The surface that this nanobody covers on YbaB, a nucleoid-associated protein from Actinoplanes, spans two helical stretches and the neighboring β-strands. Arginines and acidic residues are plentiful here, with leucine, valine, isoleucine and threonine scattered among them.

The target sequence, which may be one domain of the protein, is: MASNTEPLLDPDAALDQVRAWQGEIDRMLARTRTMSLRMRELRVTASDPRHLVEVTINSSGALLDIRFGPRLPQYDPVHVARIVMATVQTARRQALRLTREIIDETVGPDSTAAREMIISTAESLGEPA

The starting nanobody is: QVQLQESGGGLVQAGGSLRLSCAASGQTSSIQEMGWFRQAPGKEREFVALITRSGRRTYYADSVQGRFTISRDNAETTVYLQMNSLKPEDTAVYYCAASRTYGTLKSSRADYWGQGTQVTVSS

In silico complex, binder last:
Amino acid sequence: MASNTEPLLDPDAALDQVRAWQGEIDRMLARTRTMSLRMRELRVTASDPRHLVEVTINSSGALLDIRFGPRLPQYDPVHVARIVMATVQTARRQALRLTREIIDETVGPDSTAAREMIISTAESLGEPA
Amino acid sequence: QVQLQESGGGLVQAGGSLRLSCAASGQTSSIQEMGWFRQAPGKEREFVALITRSGRRTYYADSVQGRFTISRDNAETTVYLQMNSLKPEDTAVYYCAASRTYGTLKSSRADYWGQGTQVTVSS
């Protein structure tokens, strides 16, 4: 027996169903806008264990600030450069983790927008998705 | 901007407990971390504990690990510090702090500070 049962074409019931779907879409759009705002506001600071270097990045990995501690002149410049790059990588890992938290709190992990944002952010940060 | 108001300080005997509260008001949606610092007489202000906006991550100074618990309410506007097994060396003015940037409180930097509340632990 093939099911040929379509929803009843009661005009008021059909309109109610369409309005319910529109409401769900509108709520998802609002959550997506919240996600985007929080991503644009995201700033992450990391430092090395000796507090010689501190870096601040945004969600795309752009360096917004770098600070050096008072003991920096005691260190060879080659070692300082290595510490800077390691500190940047720490900040990048933290930024991707926080991106996932933002998504989980706003749109949830199954959203197409969520998946695209994670992939784009991971690529910008040089991190695996 | 953001105002922070501490409450719950006082005098308690060693081994006792206190619970500090910090209510945030103003532009609180920008806050990424909230936490507590303390300053004993003649000492530098030191980090005590922080909680992230999501509540998923907490960090504690070694000196309070296992004795203090930081938490926040569902509205994310009030942060609590439950202090158990208090010792005389915990005596200090406790300051609430907040930052718009993730990771700065552990470096003893904050965008906003409260006025402080005195905690005194008698032996």

All the structures and changes in binding described here are a computer model's predictions, not laboratory observations. Residues are numbered sequentially along each chain, without an antibody numbering scheme.

At the start, the binder's CDR2 loop presents R53, R56 and R57 to the target's helices. Its CDR3 loop runs along the strand formed by target R43, V44 and T45, and reaches target E54 and R67. Each variant is made from the current lead, initially the starting design, and compared with it.

The first edit, S107G in CDR3, is expected to make little difference, and the starting design remains the current lead. The binder's serine forms a hydrogen bond to target E54, whereas glycine has no side chain and keeps no steady contact. That bond appears to be worth little, perhaps because water can serve the glutamate about as well.

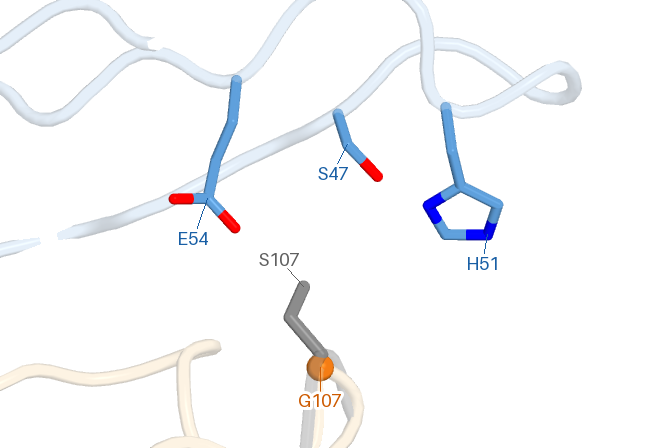
S107G is shown near target S47, H51 and E54, with the old side chain in gray, the new one in orange and the target's residues in blue. These views use one predicted model apiece and draw its polar contacts as dashes; the discussion ignores those that don't recur across predictions.

G103W, also in CDR3, is superior by the score and becomes the current lead. The glycine only grazes target T45, while the tryptophan lies against target L98. Covering a leucine with a broad aromatic ring shields nonpolar surface from water, which plausibly accounts for the gain. Other contacts shift too: binder S54 gains a hydrogen bond to target E105, binder R57 settles against target E101, and binder R100 comes near the like charge of target R43.

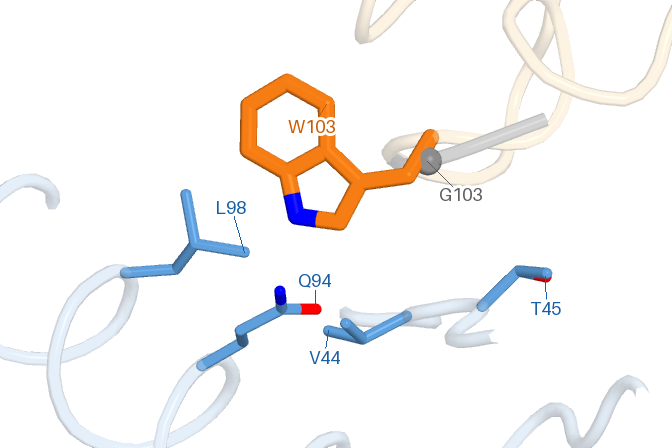
G103W is shown with target V44, T45, Q94 and L98.

Next door, Y102L is expected to hurt greatly. The binder's tyrosine rests on target L42 and L98, while its backbone forms hydrogen bonds with the backbone of target R43 and T45. With leucine, the model cannot place the binder with confidence. Leucine has the same backbone groups, so the ring may be what fills the space and holds the loop against the strand.

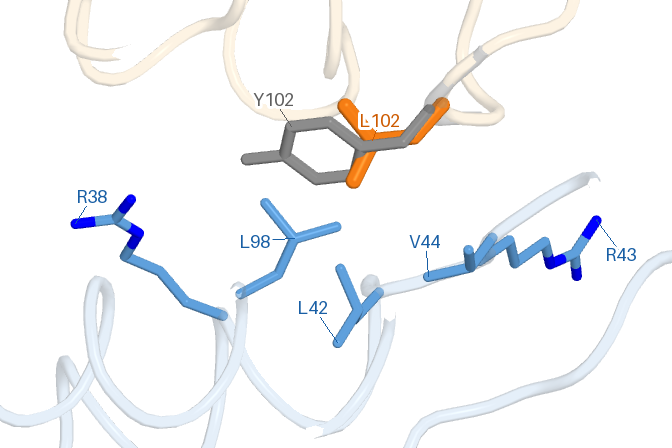
Y102L is shown with target R38, L42, R43, V44 and L98.

In CDR2, the S54T variant is inferior by the score. Serine and threonine both touch target E105 and form a hydrogen bond to it, so the contacts do not explain the decline. The added methyl group may be awkward for the loop to accommodate.

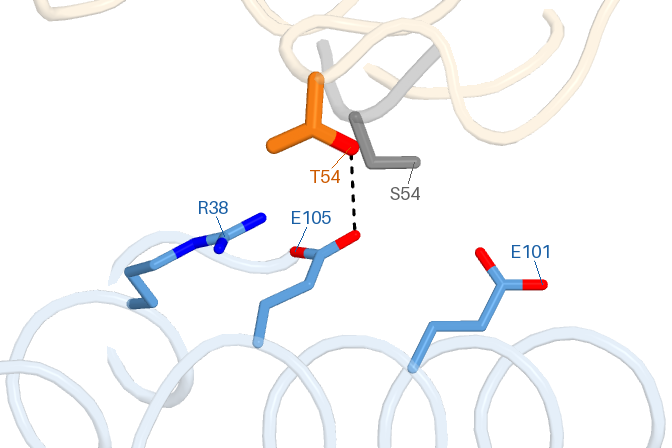
S54T is shown with target R38, E101 and E105.

R56L is far inferior by the score. In the current lead, this CDR2 arginine forms salt bridges with target D104 and E105, and without it no reliable binding arrangement emerges. Leucine offers neither charge nor hydrogen-bond donors on its side chain, which probably makes it a poor partner for the acidic patch.

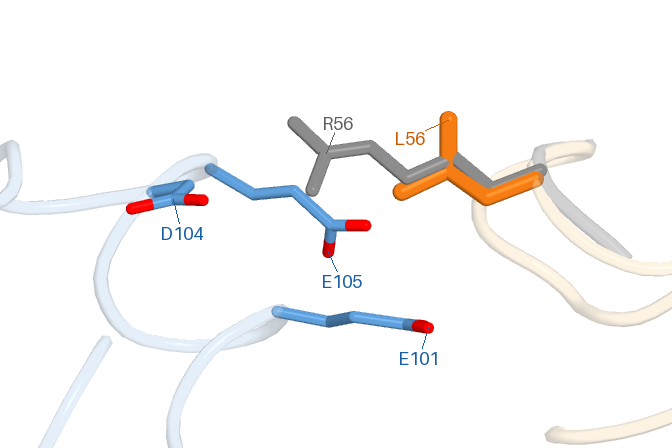
R56L is shown with target E101, D104 and E105, the variant laid onto the earlier design's pose.

Back in CDR3, T101N is expected to hurt severely. The binder's threonine sits against target R43 and V44, and the asparagine variant has no convincing position on the target. The two residues are similar in size, but threonine has a methyl group and a branched shape that favors an extended backbone. Either could matter directly beside the backbone pairing at binder Y102.

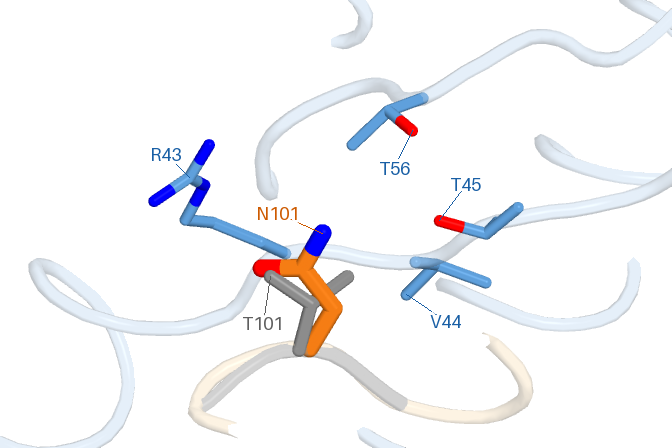
T101N is shown with target R43, V44, T45 and T56.

The R109I variant, farther along CDR3, is also much inferior by the score. The binder's arginine forms a salt bridge with target E54 and lies against target R67, despite their shared positive charge. Isoleucine leaves the placement of the binder uncertain. The salt bridge and close contact seem to outweigh any repulsion, so nearby like charges are not reason enough to remove a residue.

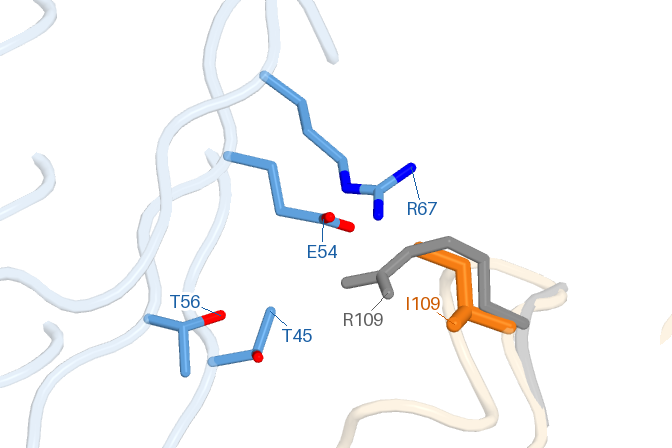
R109I is shown with target T45, E54, T56 and R67, the variant laid onto the earlier design's pose.

R53W in CDR2 is expected to help, and it joins G103W in the current lead. The binder's arginine leans on target R38, another meeting of like charges, but one with no accompanying salt bridge. Tryptophan keeps that contact without the charge and extends to target I102 and E105. An indole ring suits such a site because it can lie along an arginine and cover nonpolar atoms as well.

The change also reaches CDR1. The backbone at binder S29 and I31 now forms hydrogen bonds with target R38, and binder Q32 bonds to the backbone of target E41. These additions probably contribute, although binder S54 loses its hydrogen bond to target E105 and binder Y102 loses touch with target L42.

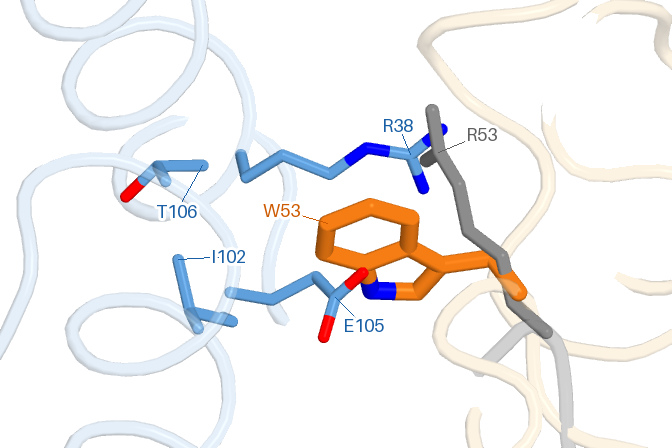
R53W is shown with target R38, I102, E105 and T106.

With Y102E, the design is far inferior by the score. In the current lead, the binder's tyrosine covers target V44 and L98 and keeps its backbone pairing with target R43 and T45. The glutamate variant cannot be positioned reliably. It lacks the ring, as leucine does, and would also bring a negative charge against nonpolar side chains.

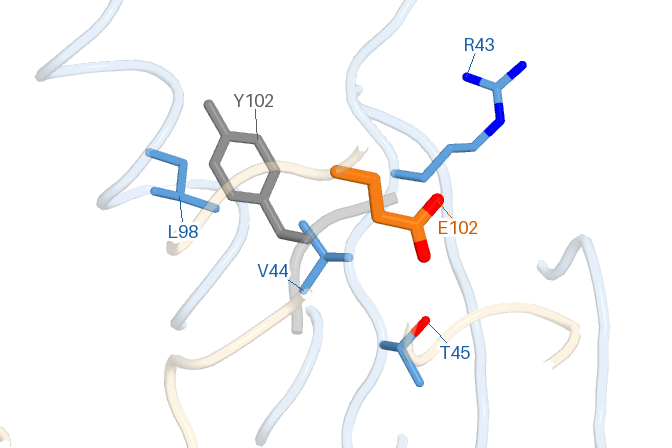
Y102E is shown with target R43, V44, T45 and L98.

W53I is expected to hurt a great deal. Where the binder's tryptophan spans target R38, I102 and E105, isoleucine makes no lasting contact. The CDR1 hydrogen bonds to target R38 and E41 vanish, and the return of binder Y102 to target L42 does not compensate. Nonpolar character alone is apparently insufficient here without the reach and flat face of the ring.

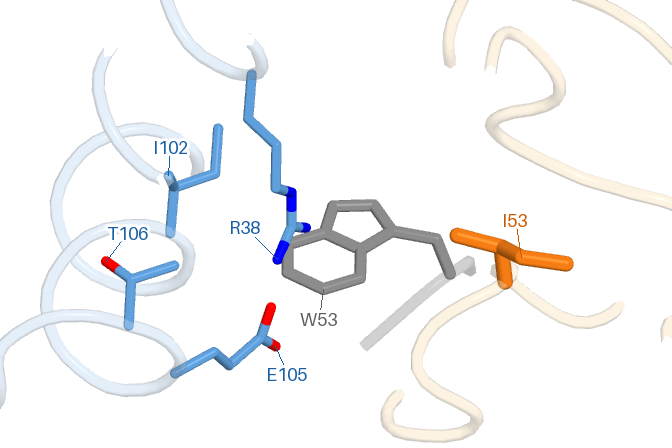
W53I is shown with target R38, I102, E105 and T106.

One position along, S54W proves much inferior by the score. The binder's serine fits against target E105, but with tryptophan the model settles on no dependable complex. Taken with the threonine result, this suggests a position with little room, where a small increase in size costs something and a large one costs much more.

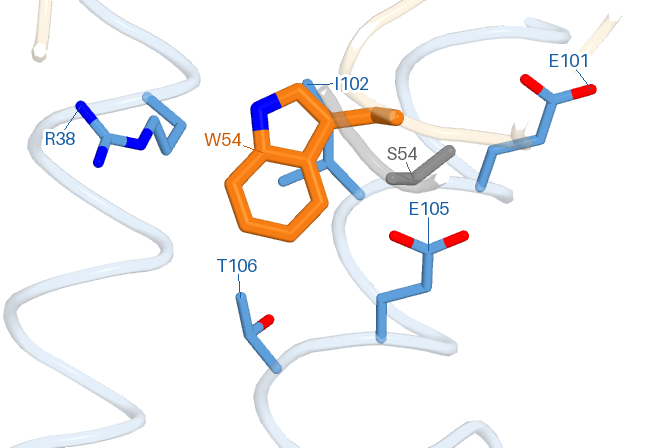
S54W is shown with target R38, E101, I102, E105 and T106.

The CDR1 edit I31L is expected to hurt. Both residues form a hydrogen bond to target R38 through the backbone, so the direct contact is unchanged. Elsewhere, binder W103 loses a hydrogen bond that it makes to target Q94 in the current lead, and binder Y102 regains contact with target L42. The side chain may act indirectly by shaping the loops, but the contacts leave the cause open.

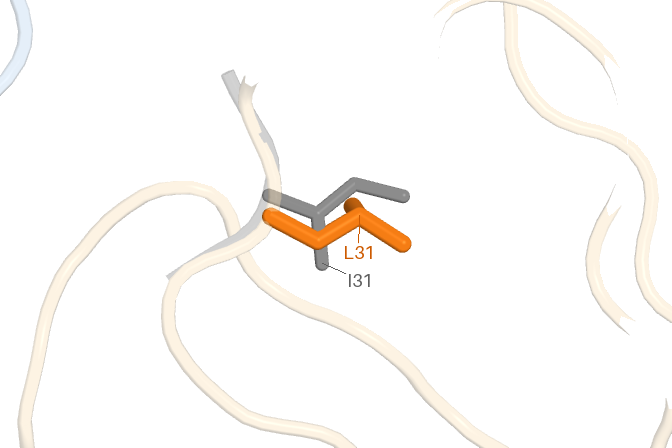
I31L is shown, with no target residue close enough to be drawn.

By the score, W53Q is far inferior to the current lead. Glutamine only brushes target R38 and gives up the tryptophan's contacts with target I102 and E105. The CDR1 hydrogen bonds disappear again, while binder S54 recovers its bond to target E105 and binder Y102 its contact with target L42. Since neither isoleucine nor glutamine can stand in for tryptophan, removing the original positive charge is unlikely to be the whole benefit of R53W.

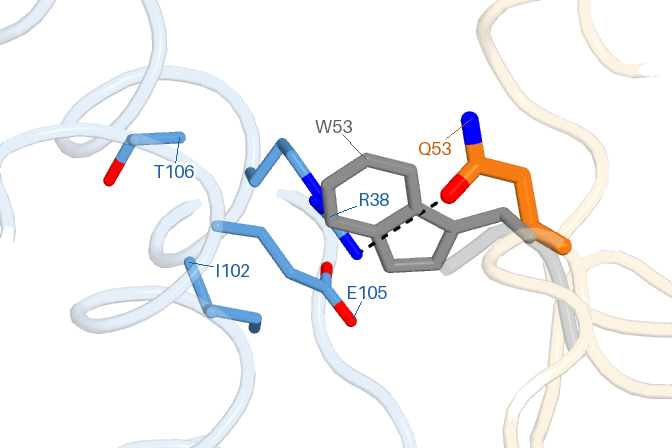
W53Q is shown with target R38, I102, E105 and T106.

Y102L, now made in the lead that carries W53, is again expected to hurt greatly. The tyrosine it replaces lies on target V44 and L98 and pairs with the target's strand, and the leucine variant once more has no trustworthy placement. The added contacts in CDR1 and CDR2 apparently cannot make up for this change in CDR3.

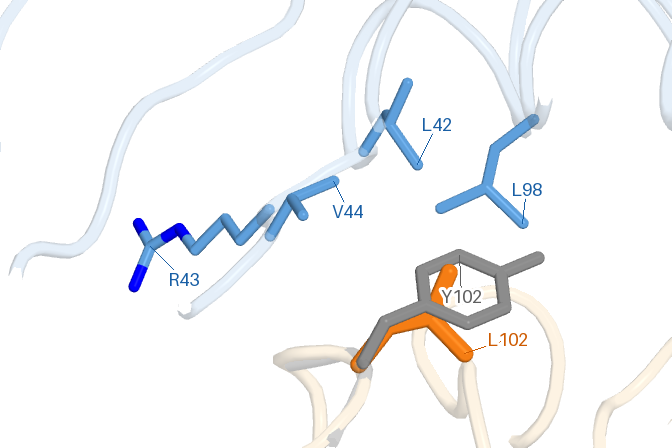
Y102L is shown with target L42, R43, V44 and L98.

R57T in CDR2 is superior by the score and is carried into the current lead. The binder's arginine forms a salt bridge with target E101 but also sits close to the positive charge of target R97. Threonine forms hydrogen bonds to both. A hydroxyl can donate to a carboxylate and accept from an arginine, so it plausibly suits this mixed pair better than a charge does.

Around the new threonine, binder T52 gains contact and a hydrogen bond with target E101, and binder W53 exchanges target I102 for target T34. Binder R56 loses its salt bridge with target D104, so the design improves while giving up ion pairs.

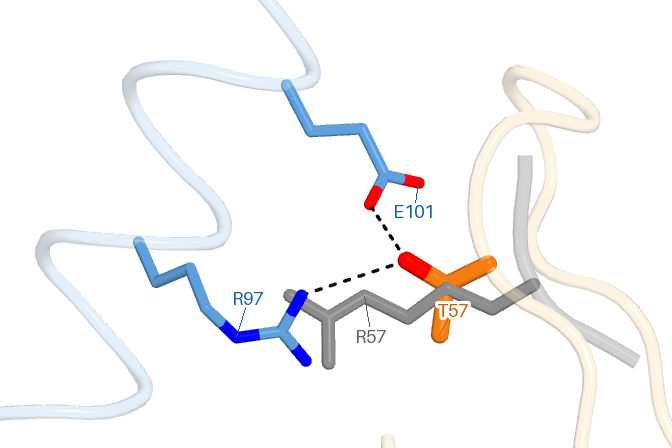
R57T is shown with target R97 and E101.

S107K in CDR3 is expected to hurt. Lysine replaces the serine's hydrogen bond to target E54 with a salt bridge and adds a hydrogen bond to target S47, while binder R56 regains its bridge to target D104. However, binder Q32 loses a hydrogen bond to target R38, and binder T52 lets go of target E101. Given that glycine is tolerated here, the longer side chain may be shifting the binder at the expense of contacts elsewhere.

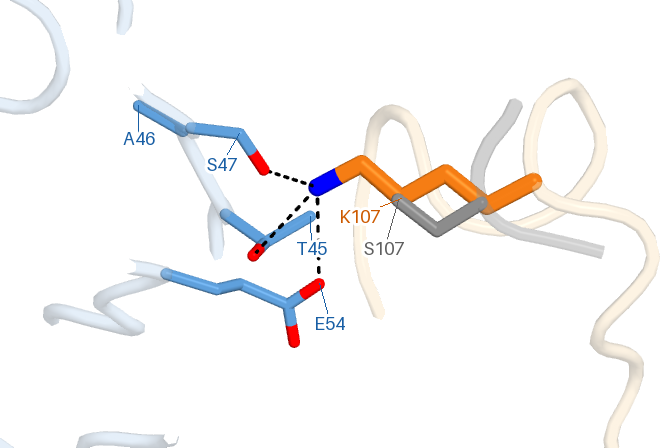
S107K is shown with target T45, A46, S47 and E54.

The neighboring edit S108D leaves the design about level by the score, and the current lead is kept. Neither serine nor aspartate at this binder position touches the target steadily, which probably explains why the added charge matters so little.

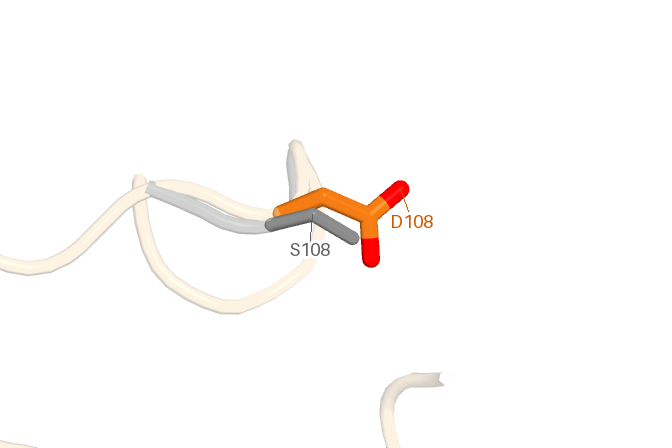
S108D is shown, with no target residue close enough to be drawn.

The best design overall is R53W/R57T/G103W. It is far superior to the starting nanobody by the score, and its interface is predicted with confidence.

Its sequence is: QVQLQESGGGLVQAGGSLRLSCAASGQTSSIQEMGWFRQAPGKEREFVALITWSGRTTYYADSVQGRFTISRDNAETTVYLQMNSLKPEDTAVYYCAASRTYWTLKSSRADYWGQGTQVTVSS

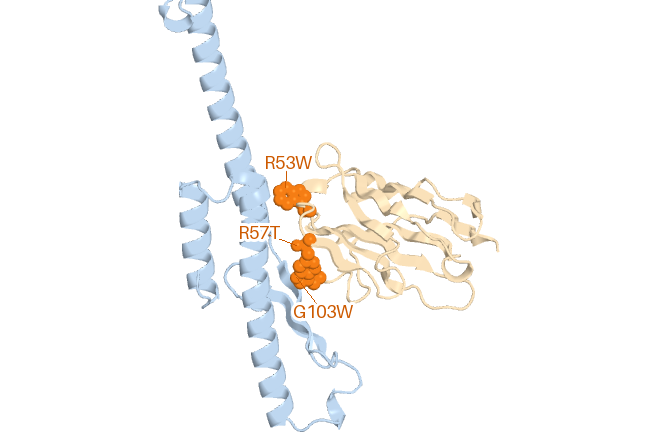
The whole final complex is shown with the target in pale blue, the binder in pale orange and the side chains that differ from the start as orange spheres.

Along the target's strands, the predictions favor a CDR3 with threonine at 101 against target R43 and V44, and tyrosine at 102 pairing with the target's backbone while covering V44 and L98. They also favor tryptophan at binder 103 over target T45 and L98, and arginine at binder 109 to meet target E54.

On the helices, they favor a large aromatic at binder 53, where tryptophan spans target T34, R38, E105 and T106 and is accompanied by CDR1 hydrogen bonds to target R38 and E41. The remaining preferences there are a small serine at binder 54, an arginine at binder 56 facing target D104 and E105, and a neutral hydroxyl at binder 57 between target R97 and E101.

The predictions argue against giving up the rings at binder 53 or 102, adding bulk at 54, or replacing the arginines at 56 and 109 with aliphatic residues. Even the conservative edits T101N and I31L are disfavored. Binder 107 tolerates glycine and 108 tolerates aspartate, but lysine at 107 is best avoided despite the salt bridge it offers.